# A nanobody interface on an Aureivirga monooxygenase family protein

## The target and its site

The target is an antibiotic biosynthesis monooxygenase family protein from Aureivirga, possibly a single domain of it. The binder is a nanobody of 117 residues, numbered sequentially along its chain rather than by an antibody scheme. All structures and binding effects described here are computed, not measured.

Target sequence: MKKTKDFTNCYAVIFVSERTDFDEEGYQKMAVEIENLVHKQNGFLGLDFGKDEKRITISYWETLEDIKNWKNNPRHQKAIADGKAKWYKNYSLRICKIEKSYDWELL

Starting nanobody: QVQLVESGGGLVQAGGSLRLSCAASGITVDDYIMAWYRQDPGKQRALVARIYYTGFTRYDDSVKGRFTISRDNAKNTVHLQMNSLKPEDTAVYYCNALDTSRNLSYWGQGTQVTVSS

The site runs from the target's helical His39 through a loop containing Asn42 and Gly43 into a strand beginning at Leu45. The acidic Glu62 and Asp66 lie nearby, as does the target's N-terminal segment. The nanobody's CDR2 loop faces Asn42 and the acidic pair, while CDR3 follows the strand and reaches the N-terminal segment. Each mutant is made from the working design, the best so far, and compared with it.

## CDR2 and the surface around Asn42 and Glu62

The first mutant has lysine in place of Tyr52 and phenylalanine in place of Thr54. The tyrosine lies against the target's Asn42 and Gly43 and hydrogen-bonds to Glu62, while the threonine hydrogen-bonds to Asn42. The mutant ranks far lower, with no reliable binding mode. Losing either hydroxyl group, or the tyrosine ring, could be responsible.

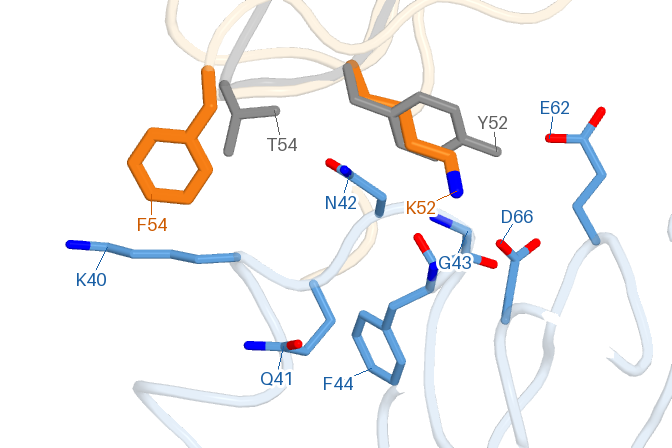
Lysine at 52 and phenylalanine at 54, overlaid on the earlier pose near target Asn42, Gly43 and Glu62, with old side chains gray, new ones orange and target residues blue. These views use one predicted model apiece and draw its polar contacts as dashes; a bond that most other predictions lack is treated as absent in the text.

Next comes leucine in place of Phe56, which rests on the target's Asn42. This is predicted to be helpful and becomes the working design. Leucine keeps the contact, while binder Thr54 settles against Asn42, Tyr52 reaches target Leu45, and Trp107 hydrogen-bonds to the backbone of target Thr4. A smaller side chain may let the nanobody sit closer.

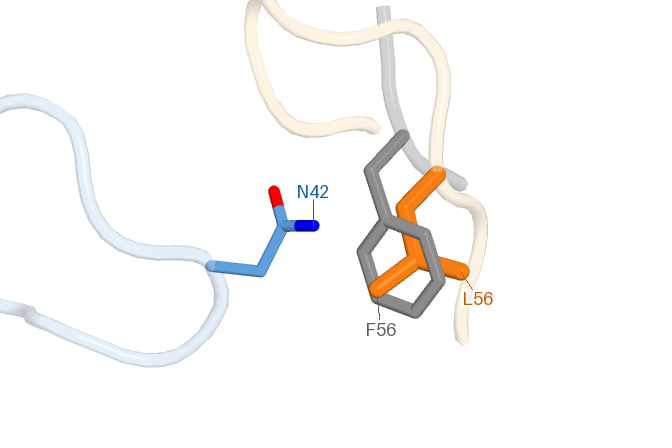
Leucine in place of Phe56, beside target Asn42.

Methionine in place of Tyr52 is then paired with glutamine in place of Arg58. Both original residues bond to the target's Glu62, and the arginine also forms a salt bridge with Asp66. The pair ranks much worse and cannot be placed with confidence. Removing a hydroxyl and a positive charge together probably leaves the acidic patch poorly matched.

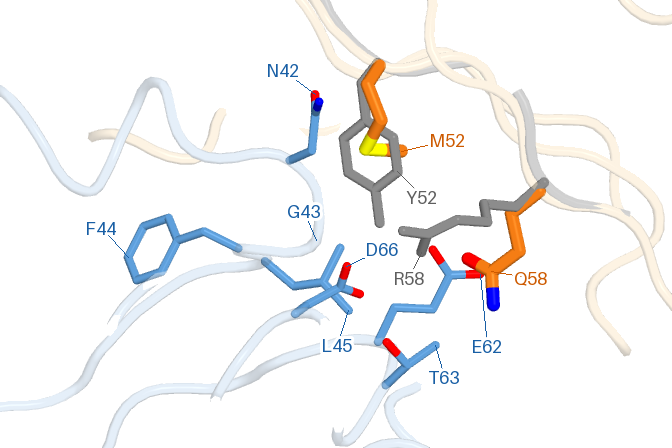
Methionine at 52 and glutamine at 58, overlaid on the earlier pose near target Asn42, Glu62 and Asp66.

Histidine in place of Arg58, on its own, alters the side chain that bridges target Glu62 and Asp66. The result is a far poorer predicted binder with an uncertain pose. Histidine is shorter and mostly uncharged, so this working design appears to depend on the salt bridges.

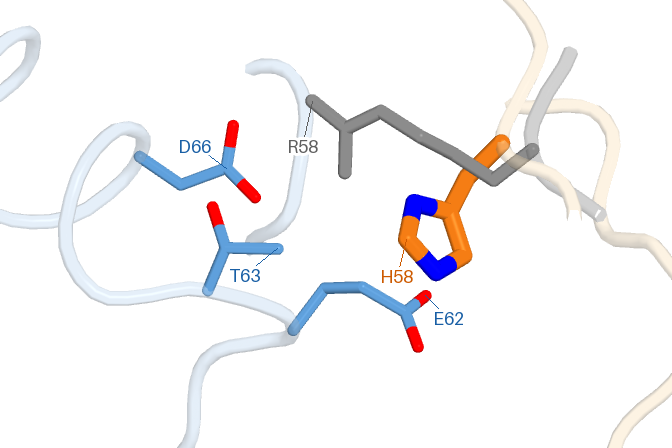
Histidine in place of Arg58, with target Glu62 and Asp66.

Another mutant carries leucine in place of Tyr52 and arginine in place of Leu56. Both original residues touch the target's Asn42, and the tyrosine also bonds to Glu62. It ranks far lower, and no dependable complex emerges. Leucine cannot supply that hydrogen bond, although the long, charged arginine may share the blame.

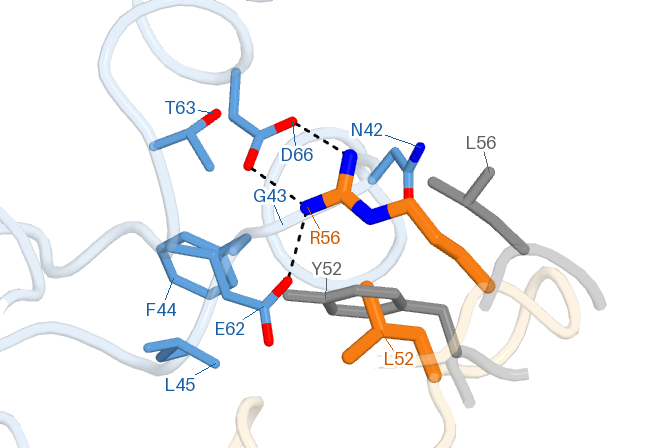
Leucine at 52 and arginine at 56, near target Asn42, Gly43 and Glu62.

Tryptophan in place of Tyr53 enlarges a ring that lies against the target's His39 and Lys40. The mutation is predicted to be harmful. Tryptophan retains Lys40 but loses His39, suggesting that the larger ring fits this helix less well.

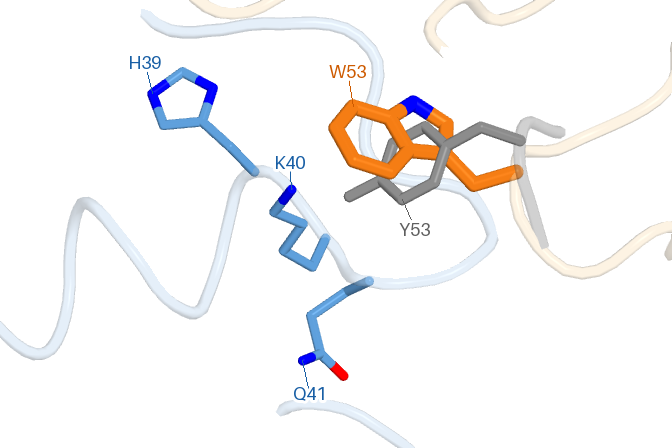
Tryptophan in place of Tyr53, beside target His39 and Lys40.

Glycine in place of Arg58 removes the side chain that pairs with target Glu62 and Asp66. The mutant ranks far worse, without a credible pose. Loss of the salt bridges is again the likely cause, perhaps compounded by a more flexible backbone.

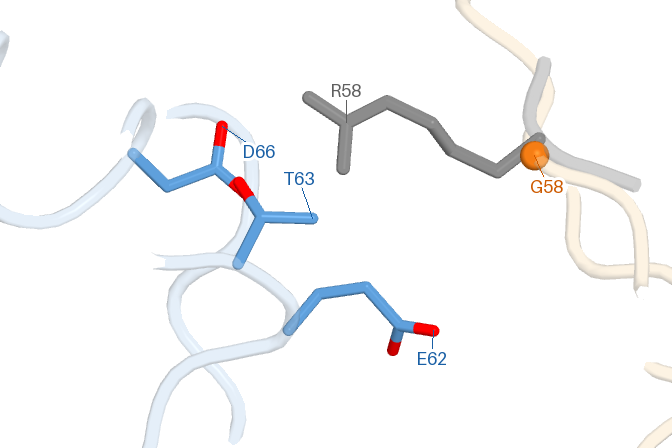
Glycine in place of Arg58, with target Glu62 and Asp66.

## CDR3 and the N-terminal segment

In CDR3, alanine in place of Asn103 removes an amide that hydrogen-bonds to the target's Lys5, Asp48 and Leu47 backbone. The mutation is predicted to be harmless but no improvement, and it is not kept. Alanine nestles against target Phe7, Gly46 and Tyr60, and binder Leu98 also reaches Phe7, while a few contacts elsewhere lapse. Nonpolar packing seems to offset the lost hydrogen bonds.

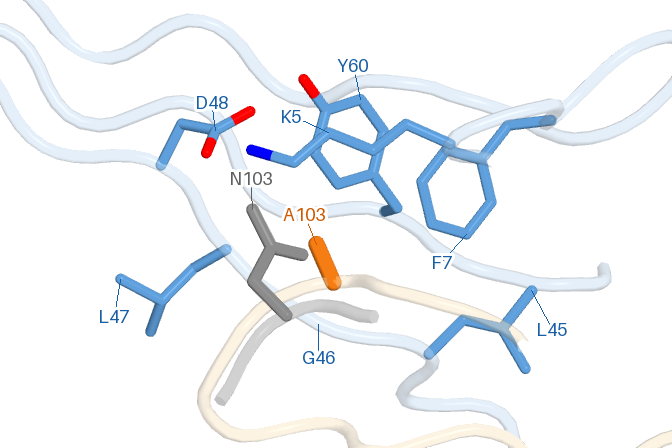
Alanine in place of Asn103, among target Lys5, Phe7, Gly46, Asp48 and Tyr60.

The next mutant combines histidine in place of Arg58, the partner of target Glu62 and Asp66, with tryptophan in place of Ser105, which hydrogen-bonds to the backbone of target Thr4. It ranks higher, and both mutations enter the working design. Histidine touches Glu62 without a salt bridge, while tryptophan spreads across the target's Lys5, Asp6 and Phe7. Binder Tyr37 also meets Asp6, and Tyr52 leans on Glu62. Because the same histidine fares so badly alone, the gain can be traced to tryptophan, whose broad ring probably provides another anchor.

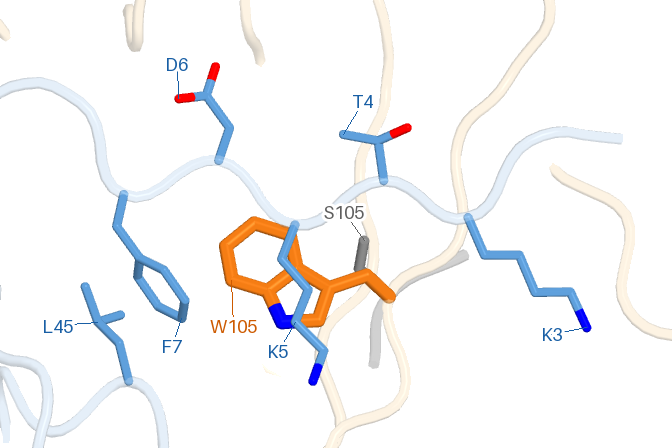
Tryptophan in place of Ser105, with target Thr4, Lys5, Asp6 and Phe7.

Glutamine in place of Arg50 is tried with methionine in place of Tyr106. The arginine lies on target Leu45 and forms a salt bridge with Glu62, and the tyrosine touches target Lys3. This is a much poorer predicted binder, with no trustworthy pose. Losing the remaining salt bridge to Glu62 is a plausible cause, though neither mutation is tested alone.

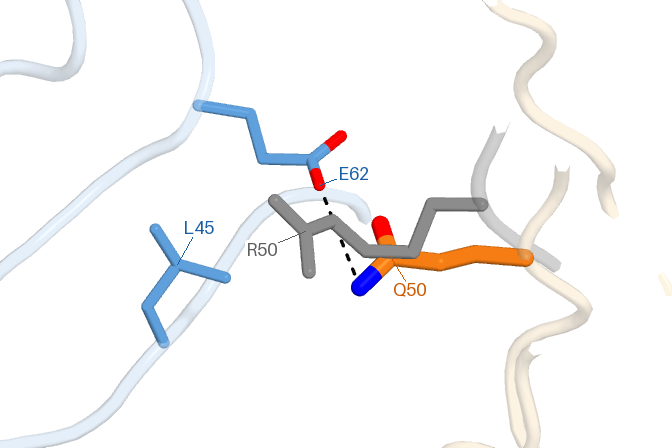
Glutamine in place of Arg50, with target Leu45 and Glu62.

Leucine in place of Ser101, which only grazes target His39, is combined with threonine in place of Tyr106, the neighbor of target Lys3. The combination ranks lower. Leucine makes fuller contact with His39, and threonine touches the target's Met1 instead of Lys3. These contacts do not readily explain the decline.

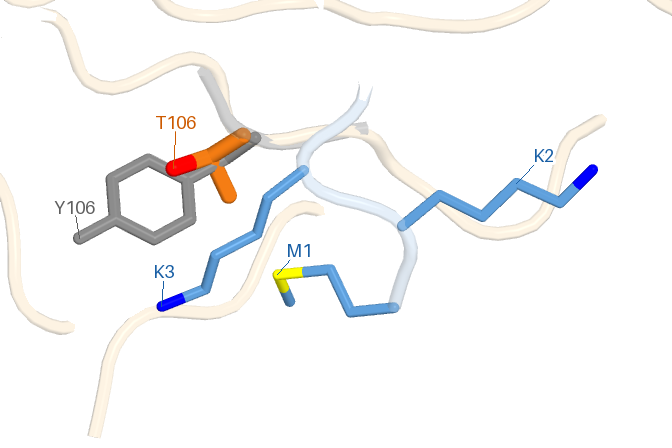
Threonine in place of Tyr106, near target Met1, Lys2 and Lys3.

A further mutant has arginine in place of His58, which touches target Glu62, and asparagine in place of Trp105, which covers target Lys5, Asp6 and Phe7. It ranks far worse. Arginine regains the salt bridges to Glu62 and Asp66, but asparagine reaches only target Thr4, and binder Tyr37 loses Asp6. The tryptophan's packing appears to be worth more than the restored charge pairs.

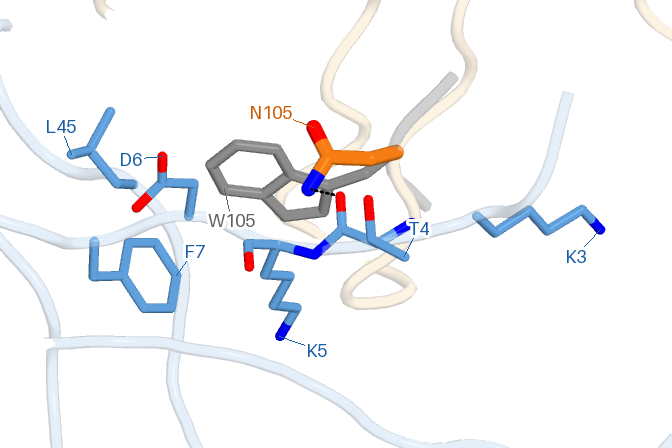
Asparagine in place of Trp105, with target Thr4, Lys5, Asp6 and Phe7.

Serine in place of Thr54, which touches and hydrogen-bonds to target Asn42, comes with leucine in place of Tyr106, which rests on target Lys3. This better predicted binder becomes the working design. Serine preserves the hydrogen bond, leucine meets the target's Met1, and binder Leu104 takes over Lys3, although Tyr52 loses target Leu45. Leucine may suit the nonpolar methionine better than threonine does, but the credit cannot be divided between the two mutations.

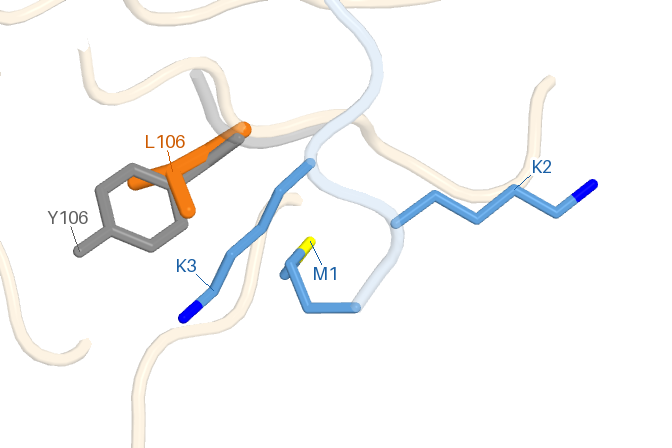
Leucine in place of Tyr106, near target Met1, Lys2 and Lys3.

## The patch around Gly43 and Leu45

Lysine in place of Tyr52 now accompanies phenylalanine in place of Leu106. The tyrosine contacts target Asn42, Gly43 and Glu62, and the leucine contacts Met1. The pair is predicted to be very harmful, leaving the pose unresolved. Although lysine could in principle pair with Glu62, it lacks a flat ring to lay over the loop, which may matter more.

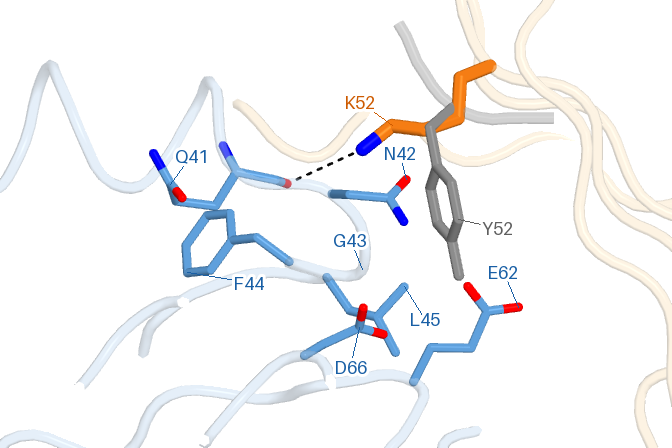
Lysine in place of Tyr52, with target Asn42, Gly43 and Glu62.

Leucine in place of Tyr52 and histidine in place of Leu106 alter the same contacts, with the target's loop and Glu62 on one side and its Met1 on the other. The mutant ranks much lower and yields no convincing complex. Nonpolar bulk alone seems a poor substitute for tyrosine, though the more polar histidine may also contribute.

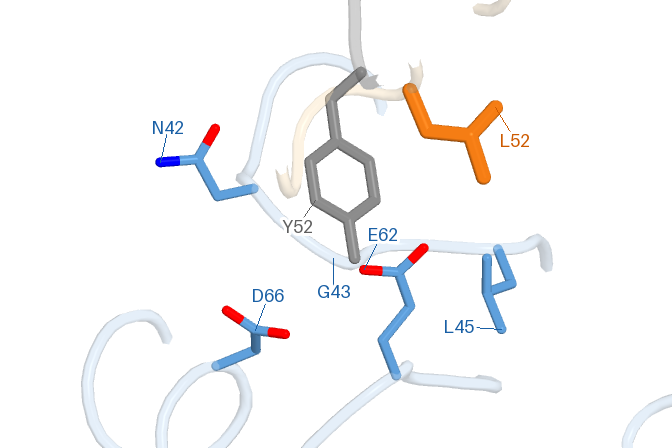
Leucine in place of Tyr52, with target Asn42, Gly43 and Glu62.

Lysine in place of Leu98 changes a CDR3 residue that sits against the target's Leu45. This single mutation gives a far poorer predicted binder whose placement is uncertain. It probably pushes a charge into a nonpolar contact, where shedding water is costly.

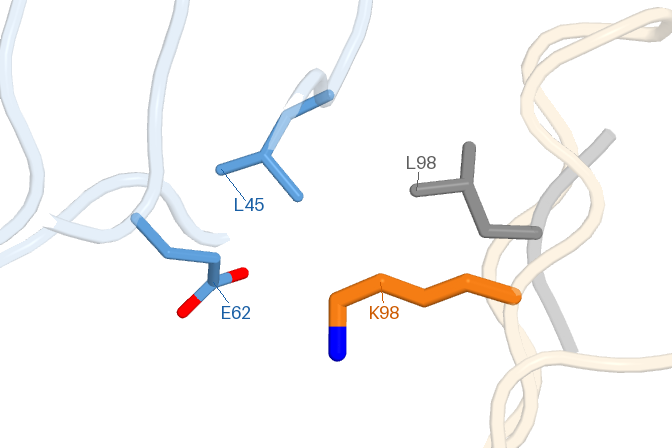
Lysine in place of Leu98, near target Leu45 and Glu62.

Asparagine in place of Tyr52 is combined with tyrosine in place of Leu98, changing the contacts with target Asn42, Gly43 and Glu62 and with Leu45, respectively. The mutant ranks far lower, again without a reliable pose. Asparagine may be too short to span the loop and Glu62, and tyrosine too large for the space beside Leu45.

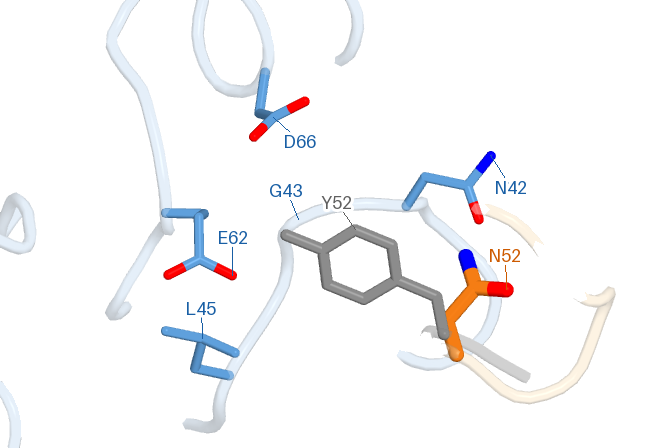
Asparagine in place of Tyr52, overlaid on the earlier pose near target Asn42, Gly43 and Glu62.

## The resulting interface

The best design overall carries serine in place of Thr54, leucine in place of Phe56, histidine in place of Arg58, tryptophan in place of Ser105 and leucine in place of Tyr106. It ranks far higher than the starting nanobody, and its interface is predicted with confidence.

Final nanobody: QVQLVESGGGLVQAGGSLRLSCAASGITVDDYIMAWYRQDPGKQRALVARIYYSGLTHYDDSVKGRFTISRDNAKNTVHLQMNSLKPEDTAVYYCNALDTSRNLWLWGQGTQVTVSS

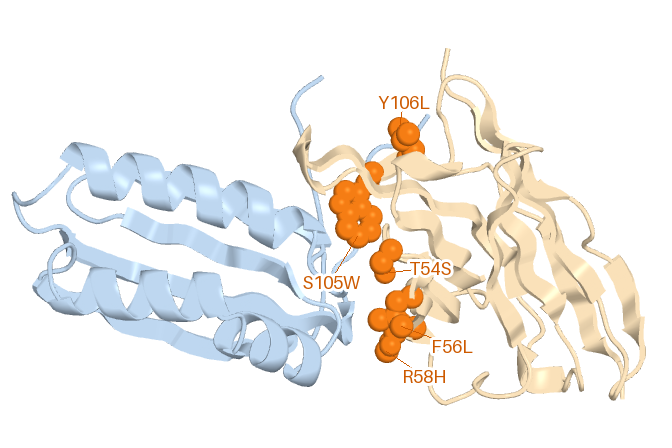
The final complex, with the target pale blue, the nanobody pale orange and the side chains that differ from the start as orange spheres.

## What the target wants from a binder

Around the target's Gly43, Leu45 and Glu62, the predictions favor keeping binder Arg50 for its salt bridge, Tyr52 for its ring and hydroxyl, and Leu98 for nonpolar packing. Every mutant that replaces one of these ranks far lower, although only Leu98 is changed alone. Beside target Asn42, they favor a small hydroxyl-bearing residue at binder position 54 and leucine over phenylalanine at 56.

Along the target's N-terminal segment, the predictions favor tryptophan at binder position 105, covering Lys5 through Phe7, and more tentatively leucine at 106, against Met1. Position 103 accepts asparagine or alanine. Position 58 appears to need arginine while 105 is serine, but tolerates histidine once the tryptophan is present.

The changes the predictions disfavor are a charge at 98, tryptophan at 53, a small polar replacement for Trp105, and loss of the partners of target Glu62 without a compensating anchor elsewhere.